# A nanobody against an AsnC/Lrp family regulator

The starting design was a 119-residue nanobody (VHH), modelled against an AsnC/Lrp family transcriptional regulator from Paracoccaceae.

Target sequence: MRCVFVQFRCQPGKTYEVADAIYAREVVSELYSTSGDYDLIAKVYIPEEADVGHWLTGALFDIPGISRTLTTMTFKAF

Starting nanobody: QVQLQESGGGLVQAGGSLRLSCAASGFPISTSIMGWYRQAPGKEREFVAWIMRNGGTDYADSVKGRFTISRDNAKNTVYLQMNSLKPEDTAVYYCARYKGRHGNAANYWGQGTQVTVSS

Co-folded model of the target and the binder:
């Protein structure tokens, strides 16, 4: 499993709806609300053989209310 | 009671075809990430294919163009159509459900169905 972080910017007033939808899909290991330019951050484990873009699009990015995303790849856990 | 039950395995000549089925119960496959893995004797379990909740698919390089994953949401069943089979495709094939929660991620497995490809 590869670990990535995904930040979500949500449409105004939609953050709780988006968070509920993400949670219900059971595809993220951790999910938090955040301050700053994004509203949510998720920790996602993705199978090693997966195309990251295909996986995230198929698992998460079709949720209504998301306005933009930022995916951060990771290399080493300390 | 989440259950995954594979069927459709058997003995087939090289170049032949088989269609595997995975009947799921206890959850809807339409909202799940579902897949197929395989394990040959003495080898590690390896990825074959998956289907995302939006219907998108992906395949291991070794099976691209020969295998097709699909689903029937009304029957809560995932399929693997295997064409142009080779002896190296001989393995136990497992249906899988991906699940990530509570600081963890895991595949949940069925019992497996044996596929044997003879030359």

Numbering is sequential along each chain and follows no antibody scheme. All structures and outcomes here reflect a prediction model's judgment of the interface, and none was measured in a lab.

The nanobody's CDR3 lay along a target loop containing E26 and V27, with binder R97 and K99 forming salt bridges to E26. Binder I33 in CDR1, W50 and M52 in CDR2, and Y98 in CDR3 gathered around W55 on a target helix. From the framework, Y37 and F47 met target E49.

Each step mutated the template, meaning the best design so far, and was compared with it.

## CDR3 and the surface around target W55

Step 1 was Y98R. The tyrosine had rested against target M1, V27 and W55 and hydrogen-bonded to the backbone of Y45. The variant ranked worse. The model could not place it reliably, so its contacts were unknown, but a flexible, charged chain was probably a poor substitute for a ring on this largely nonpolar patch.

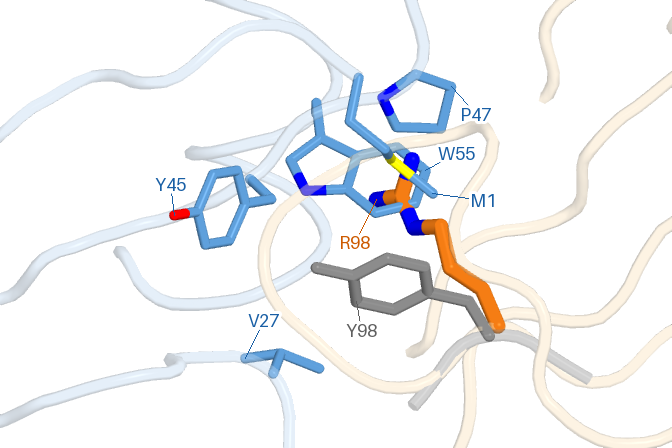
Y98R overlaid on the template's pose near target M1, V27, Y45, P47 and W55, with the old side chain gray, the new one orange and target residues blue. Here and below, any dashes link polar atoms that lie close in one sampled model; the description keeps to bonds found in a majority of the models.

Step 2 combined M52N in CDR2 with G103L in CDR3. The methionine had lain against target W55 and G58, while the glycine only grazed target Y45. By the model, this variant was far less likely to bind. No dependable pose emerged. Lost nonpolar packing at 52 or added bulk at 103 could have been responsible.

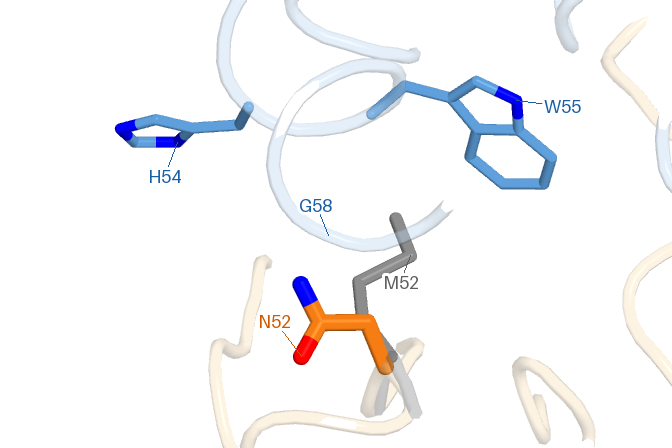
M52N overlaid on the template's pose, beside target H54, W55 and G58.

Step 3, G100F, changed a CDR3 glycine whose backbone hydrogen-bonded to that of target E26. The ranking hardly moved, and the template was kept. The phenylalanine preserved that bond and leaned on target S29 and Y45. There was apparently room for a side chain here, though extra nonpolar contact brought no clear benefit.

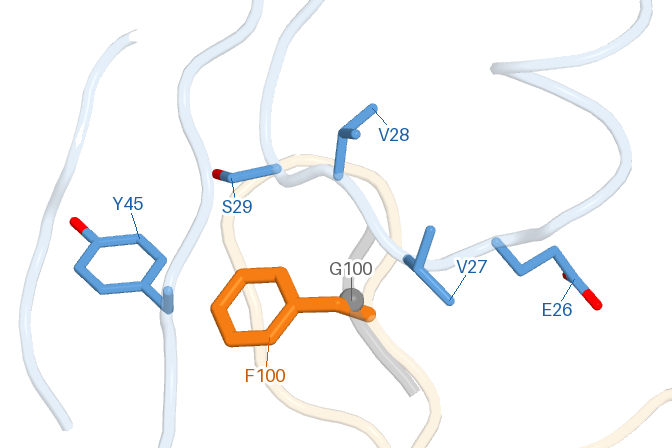
G100F beside target E26, V27, V28, S29 and Y45.

Step 4 made G103R, replacing the glycine that brushed target Y45. It ranked far worse, and the model settled on no trustworthy arrangement. Glycine fits tight spaces and allows backbone angles that other residues resist, so CDR3 may have depended on either property here.

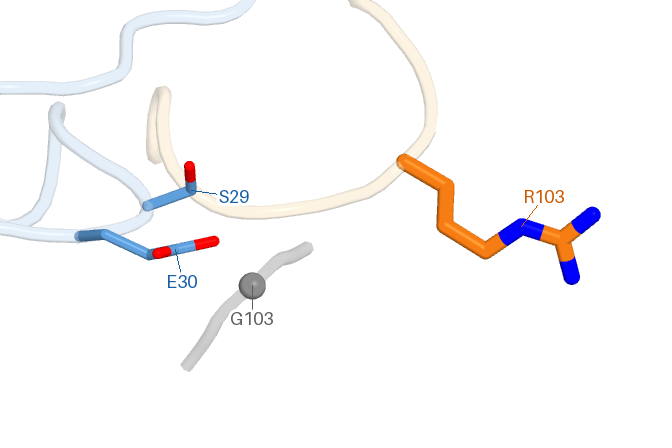
G103R overlaid on the template's pose, near target S29 and E30.

Step 5 paired R97Y with G100R. Both old residues had engaged target E26, the arginine through a salt bridge and the glycine through its backbone. The model judged the pair less likely to bind, and left the pose uncertain. Removing a positive partner of E26 was a plausible cause, but its effect could not be separated from that of the new arginine at 100.

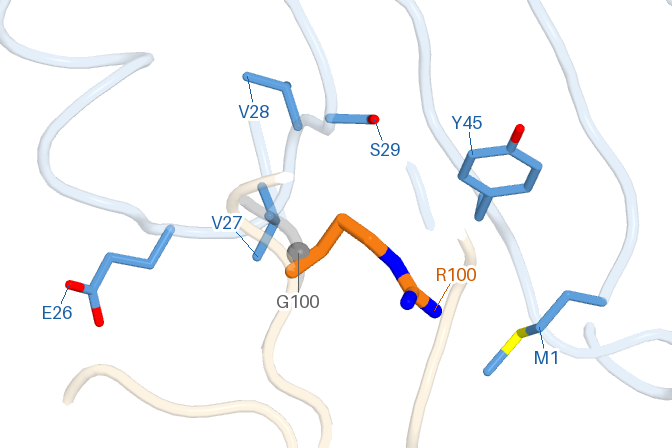
G100R with target M1, E26, V27, V28, S29 and Y45.

## Around target R25 and E26

Step 6 was K99R, at a lysine that lay against target E26 and formed a salt bridge with it. This variant ranked better and became the template. The arginine retained those interactions, and new backbone hydrogen bonds joined binder G100 to target V27 and binder R101 to target V28, although binder I33 lost touch with target A59. Arginine's broad, flat charged group may have held E26 in a way that aligned the neighboring backbones more closely.

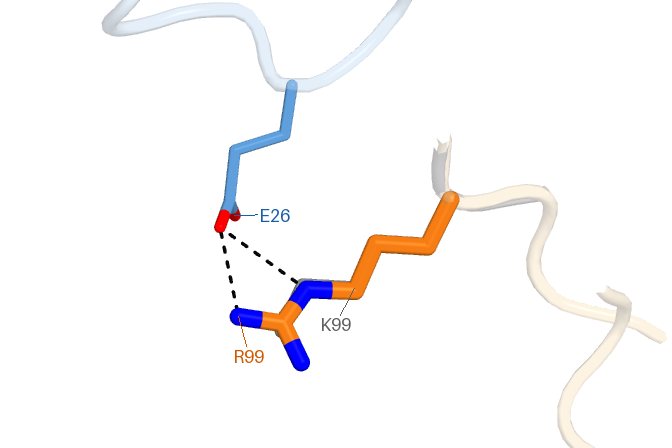
K99R beside target E26.

Step 7, R99A, replaced that same arginine, with its packing and salt bridge to target E26. The result ranked worse. Alanine scarcely reached E26, and the backbone bond from binder G100 to target V27 disappeared. This suggested that a long, positive side chain at 99 both paired with the acid and steadied the adjacent backbone.

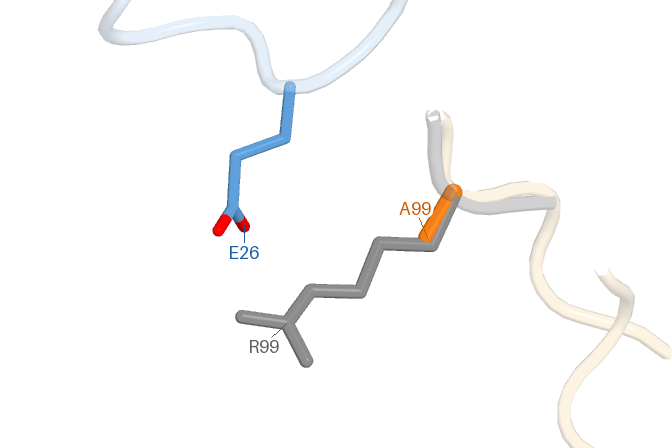
R99A beside target E26.

Step 8 joined R53K in CDR2 to Y98H. The arginine had touched target R25 despite their like charges, and the tyrosine had covered target M1, V27 and W55 while bonding to the backbone of Y45. Binding became far less likely in the model's view, with no reliable pose to inspect. Lysine kept the positive charge, whereas histidine offered a smaller, more polar ring without the hydroxyl. Step 1 made position 98 the natural suspect, but R53K could also have contributed.

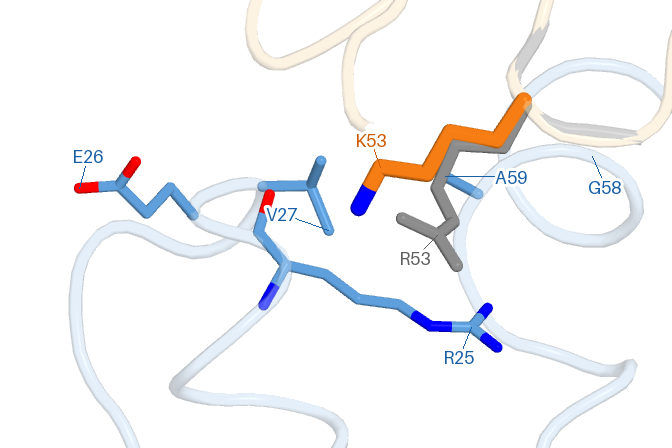
R53K overlaid on the template's pose, near target R25, E26, V27, G58 and A59.

## The strand at target S29 and the interface rim

Step 9 introduced G103D. In the current template, this glycine shared a backbone hydrogen bond with target S29. The mutation ranked worse. Aspartate found no stable partner, binder R101 lost its packing and salt bridge with target E26, and binder G100 traded its backbone bond with target V27 for one with S29. Binder I33 regained target A59. A side chain at 103 seemed to disturb how CDR3 lay on the target.

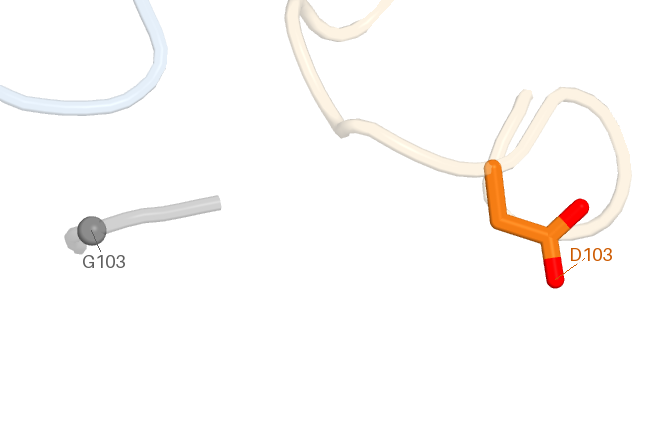
G103D with the old binder overlaid on the new pose and no target residue near enough to draw.

Step 10 combined G56S in CDR2 with G100S. Binder G56 had no consistent contact, while G100 paired with the backbones of target E26 and V27. The variant ranked far better, and both serines joined R99 in the template. S100 kept the backbone pairing, nestled against target V27 and V28, and added a hydrogen bond to the backbone of S29, whereas S56 only skimmed target G58. Elsewhere, binder M52 reached target A59, and binder R101 lost its backbone bond to target V28. The contacts pointed to a small hydroxyl at 100 satisfying exposed target backbone, although neither mutation was tested alone.

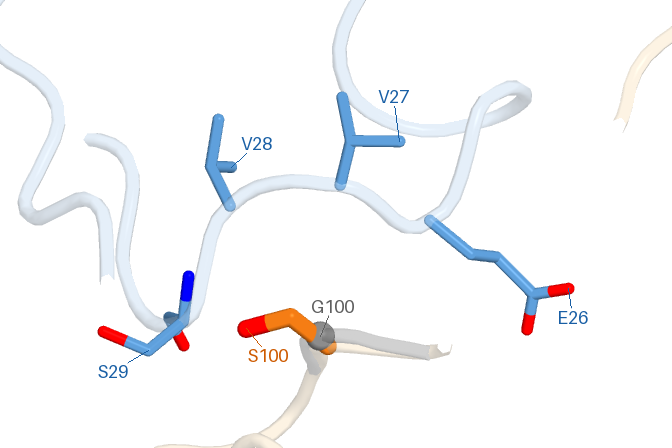
G100S beside target E26, V27, V28 and S29.

Step 11, R101L, replaced a CDR3 arginine that formed a salt bridge with target E26. By the model, the variant was about as likely to bind as the template, and it was not carried forward. Leucine rested on target Y23 and E26, and binder H102 gained a hydrogen bond to Y23. These contacts may have offset the missing charge, especially with binder R97 and R99 still serving E26.

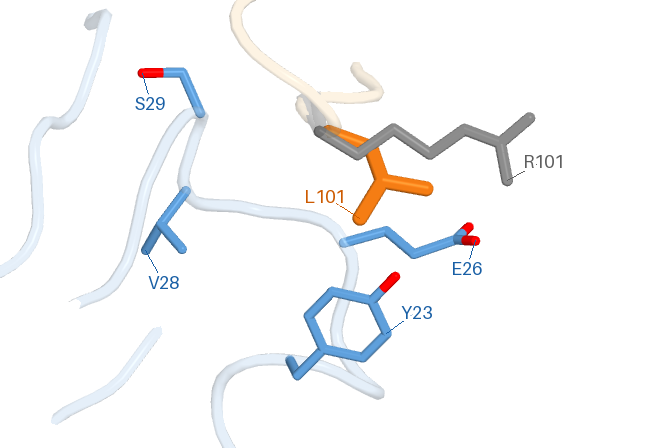
R101L with target Y23, E26, V28 and S29.

Step 12 made T31V in CDR1, where the threonine had no lasting contact with the target. The ranking was essentially unchanged, so T31 stayed. Valine did not engage the target either, which probably explained the indifference.

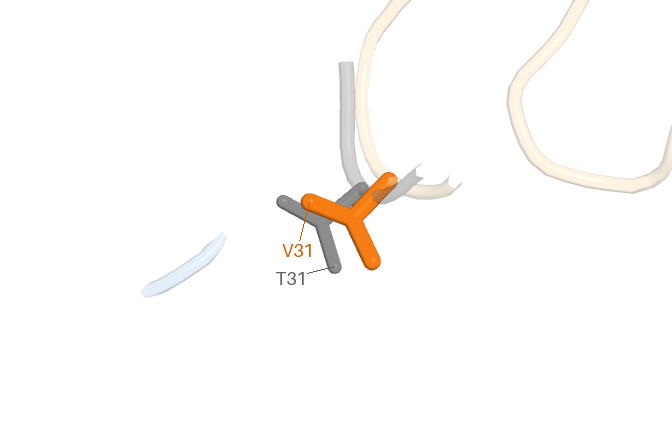
T31V, with no target residue close enough to be shown.

Step 13 was S100L. The serine had paired with the backbones of target E26 and V27, touched V27 and V28, and hydrogen-bonded to the backbone of S29. Leucine ranked far worse. It spread across target V27, V28, S29 and Y45 and kept the bond to E26, but lost those to V27 and S29. Binder I33 and R53 also picked up target A59. Because phenylalanine had been tolerated in place of glycine, bulk alone was an unlikely explanation. More probably, added packing could not repay the serine's lost hydrogen bonds.

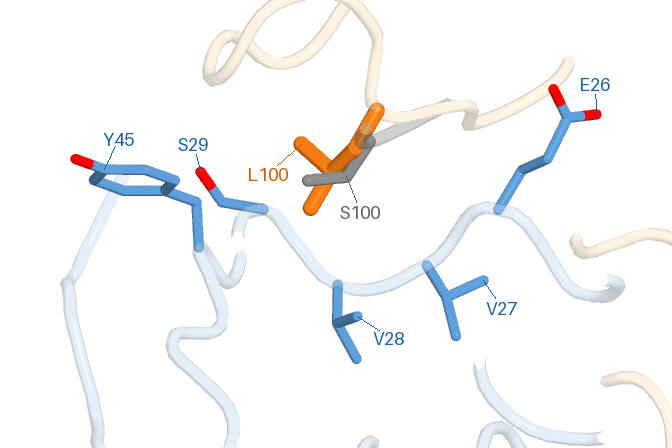
S100L beside target E26, V27, V28, S29 and Y45.

Step 14 coupled S100L with N107L, also in CDR3. The serine had bonded along the target stretch from E26 to S29, and the asparagine had lightly touched target M1. Together they ranked worse. L100 made the same contacts as in step 13, and L107 settled against M1. Binder I33 lost target V27, binder A105 lost target Y45, and the backbone bond from binder G103 to target S29 vanished. The drop was smaller than with S100L alone, so the new packing at M1 may have compensated in part.

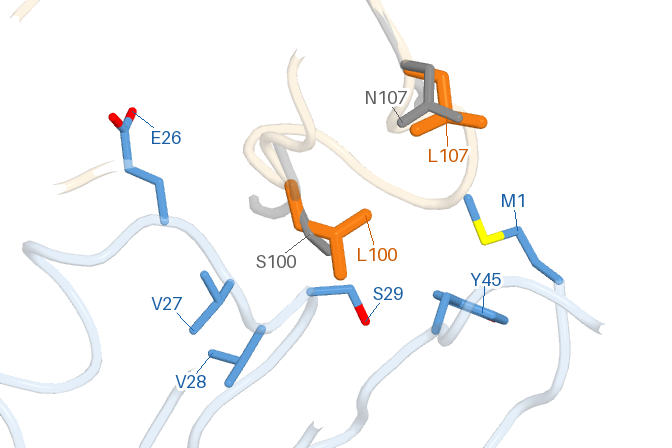
S100L and N107L with target M1, E26, V27, V28, S29 and Y45.

## CDR2 at the helix, CDR3 at the strand

Step 15, M52Y, changed the methionine that now lay across target W55, G58 and A59. The model rated this variant more likely to bind, and it became the template. Tyrosine contacted target H54, W55 and G58, while binder I33 took up A59. The backbones of binder R53 and N54 also gained hydrogen bonds to that of target G58. A flat ring probably suited the aromatic neighbors and the open surface over the glycine, seating CDR2 more snugly on the helix.

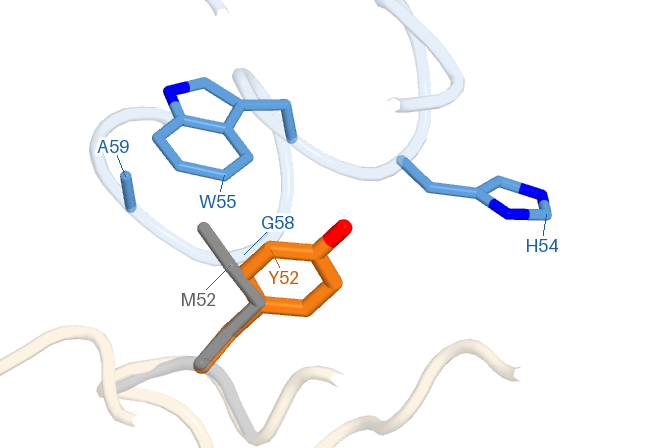
M52Y beside target H54, W55, G58 and A59.

Step 16 combined S100L with G103D. Both old residues had hydrogen-bonded to the backbone of target S29, and the serine had also engaged E26, V27 and V28. This pair ranked far worse. Leucine again gained packing while giving up the bonds to V27 and S29. Aspartate hydrogen-bonded to target S29 and touched Y45, but sat near the negative charge of E30. Binder H102 lost its backbone bond to S29, and binder I33 and A105 lost target V27 and Y45, respectively. Disrupted backbone pairing, perhaps compounded by charge repulsion, was the likely cause.

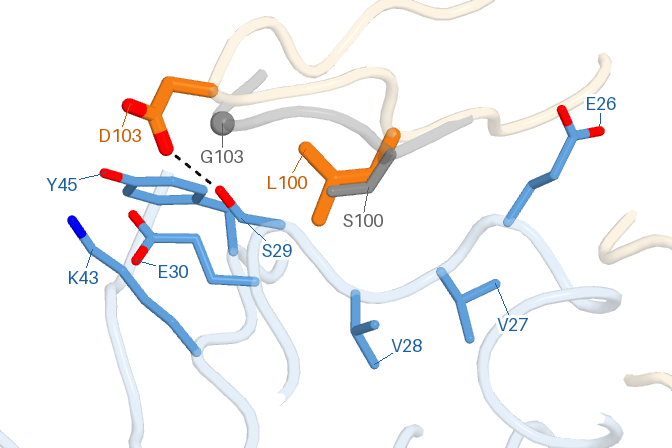
S100L and G103D with target E26, V27, V28, S29, E30, K43 and Y45.

## The interface as a whole

The best design was the template from step 15, carrying M52Y, G56S, K99R and G100S. It ranked far better than the start, and the model was confident of its interface.

Final nanobody: QVQLQESGGGLVQAGGSLRLSCAASGFPISTSIMGWYRQAPGKEREFVAWIYRNGSTDYADSVKGRFTISRDNAKNTVYLQMNSLKPEDTAVYYCARYRSRHGNAANYWGQGTQVTVSS

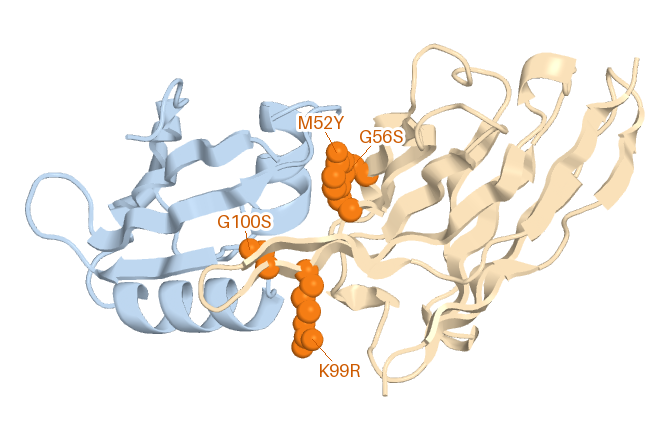
The final complex, with the target pale blue, the binder pale orange and side chains that differ from the start as orange spheres.

The predictions favored a CDR3 that followed the target backbone from E26 to S29. That meant a long, positive side chain at binder position 99 facing target E26, with arginine preferred and binder R97 alongside. It also meant a small hydrogen-bonding serine at 100 and a glycine at 103. Around target W55, the model preferred tyrosines at binder positions 52 and 98, supported by I33 and W50. Binder positions 31 and 101 each tolerated the nonpolar replacement tried.

The changes to avoid, by the same predictions, were shortening 99 to alanine, exchanging the ring at 98 for a charged chain, putting a bulky or charged residue at 103, and trading the hydrogen bonds at 100 for nonpolar contact.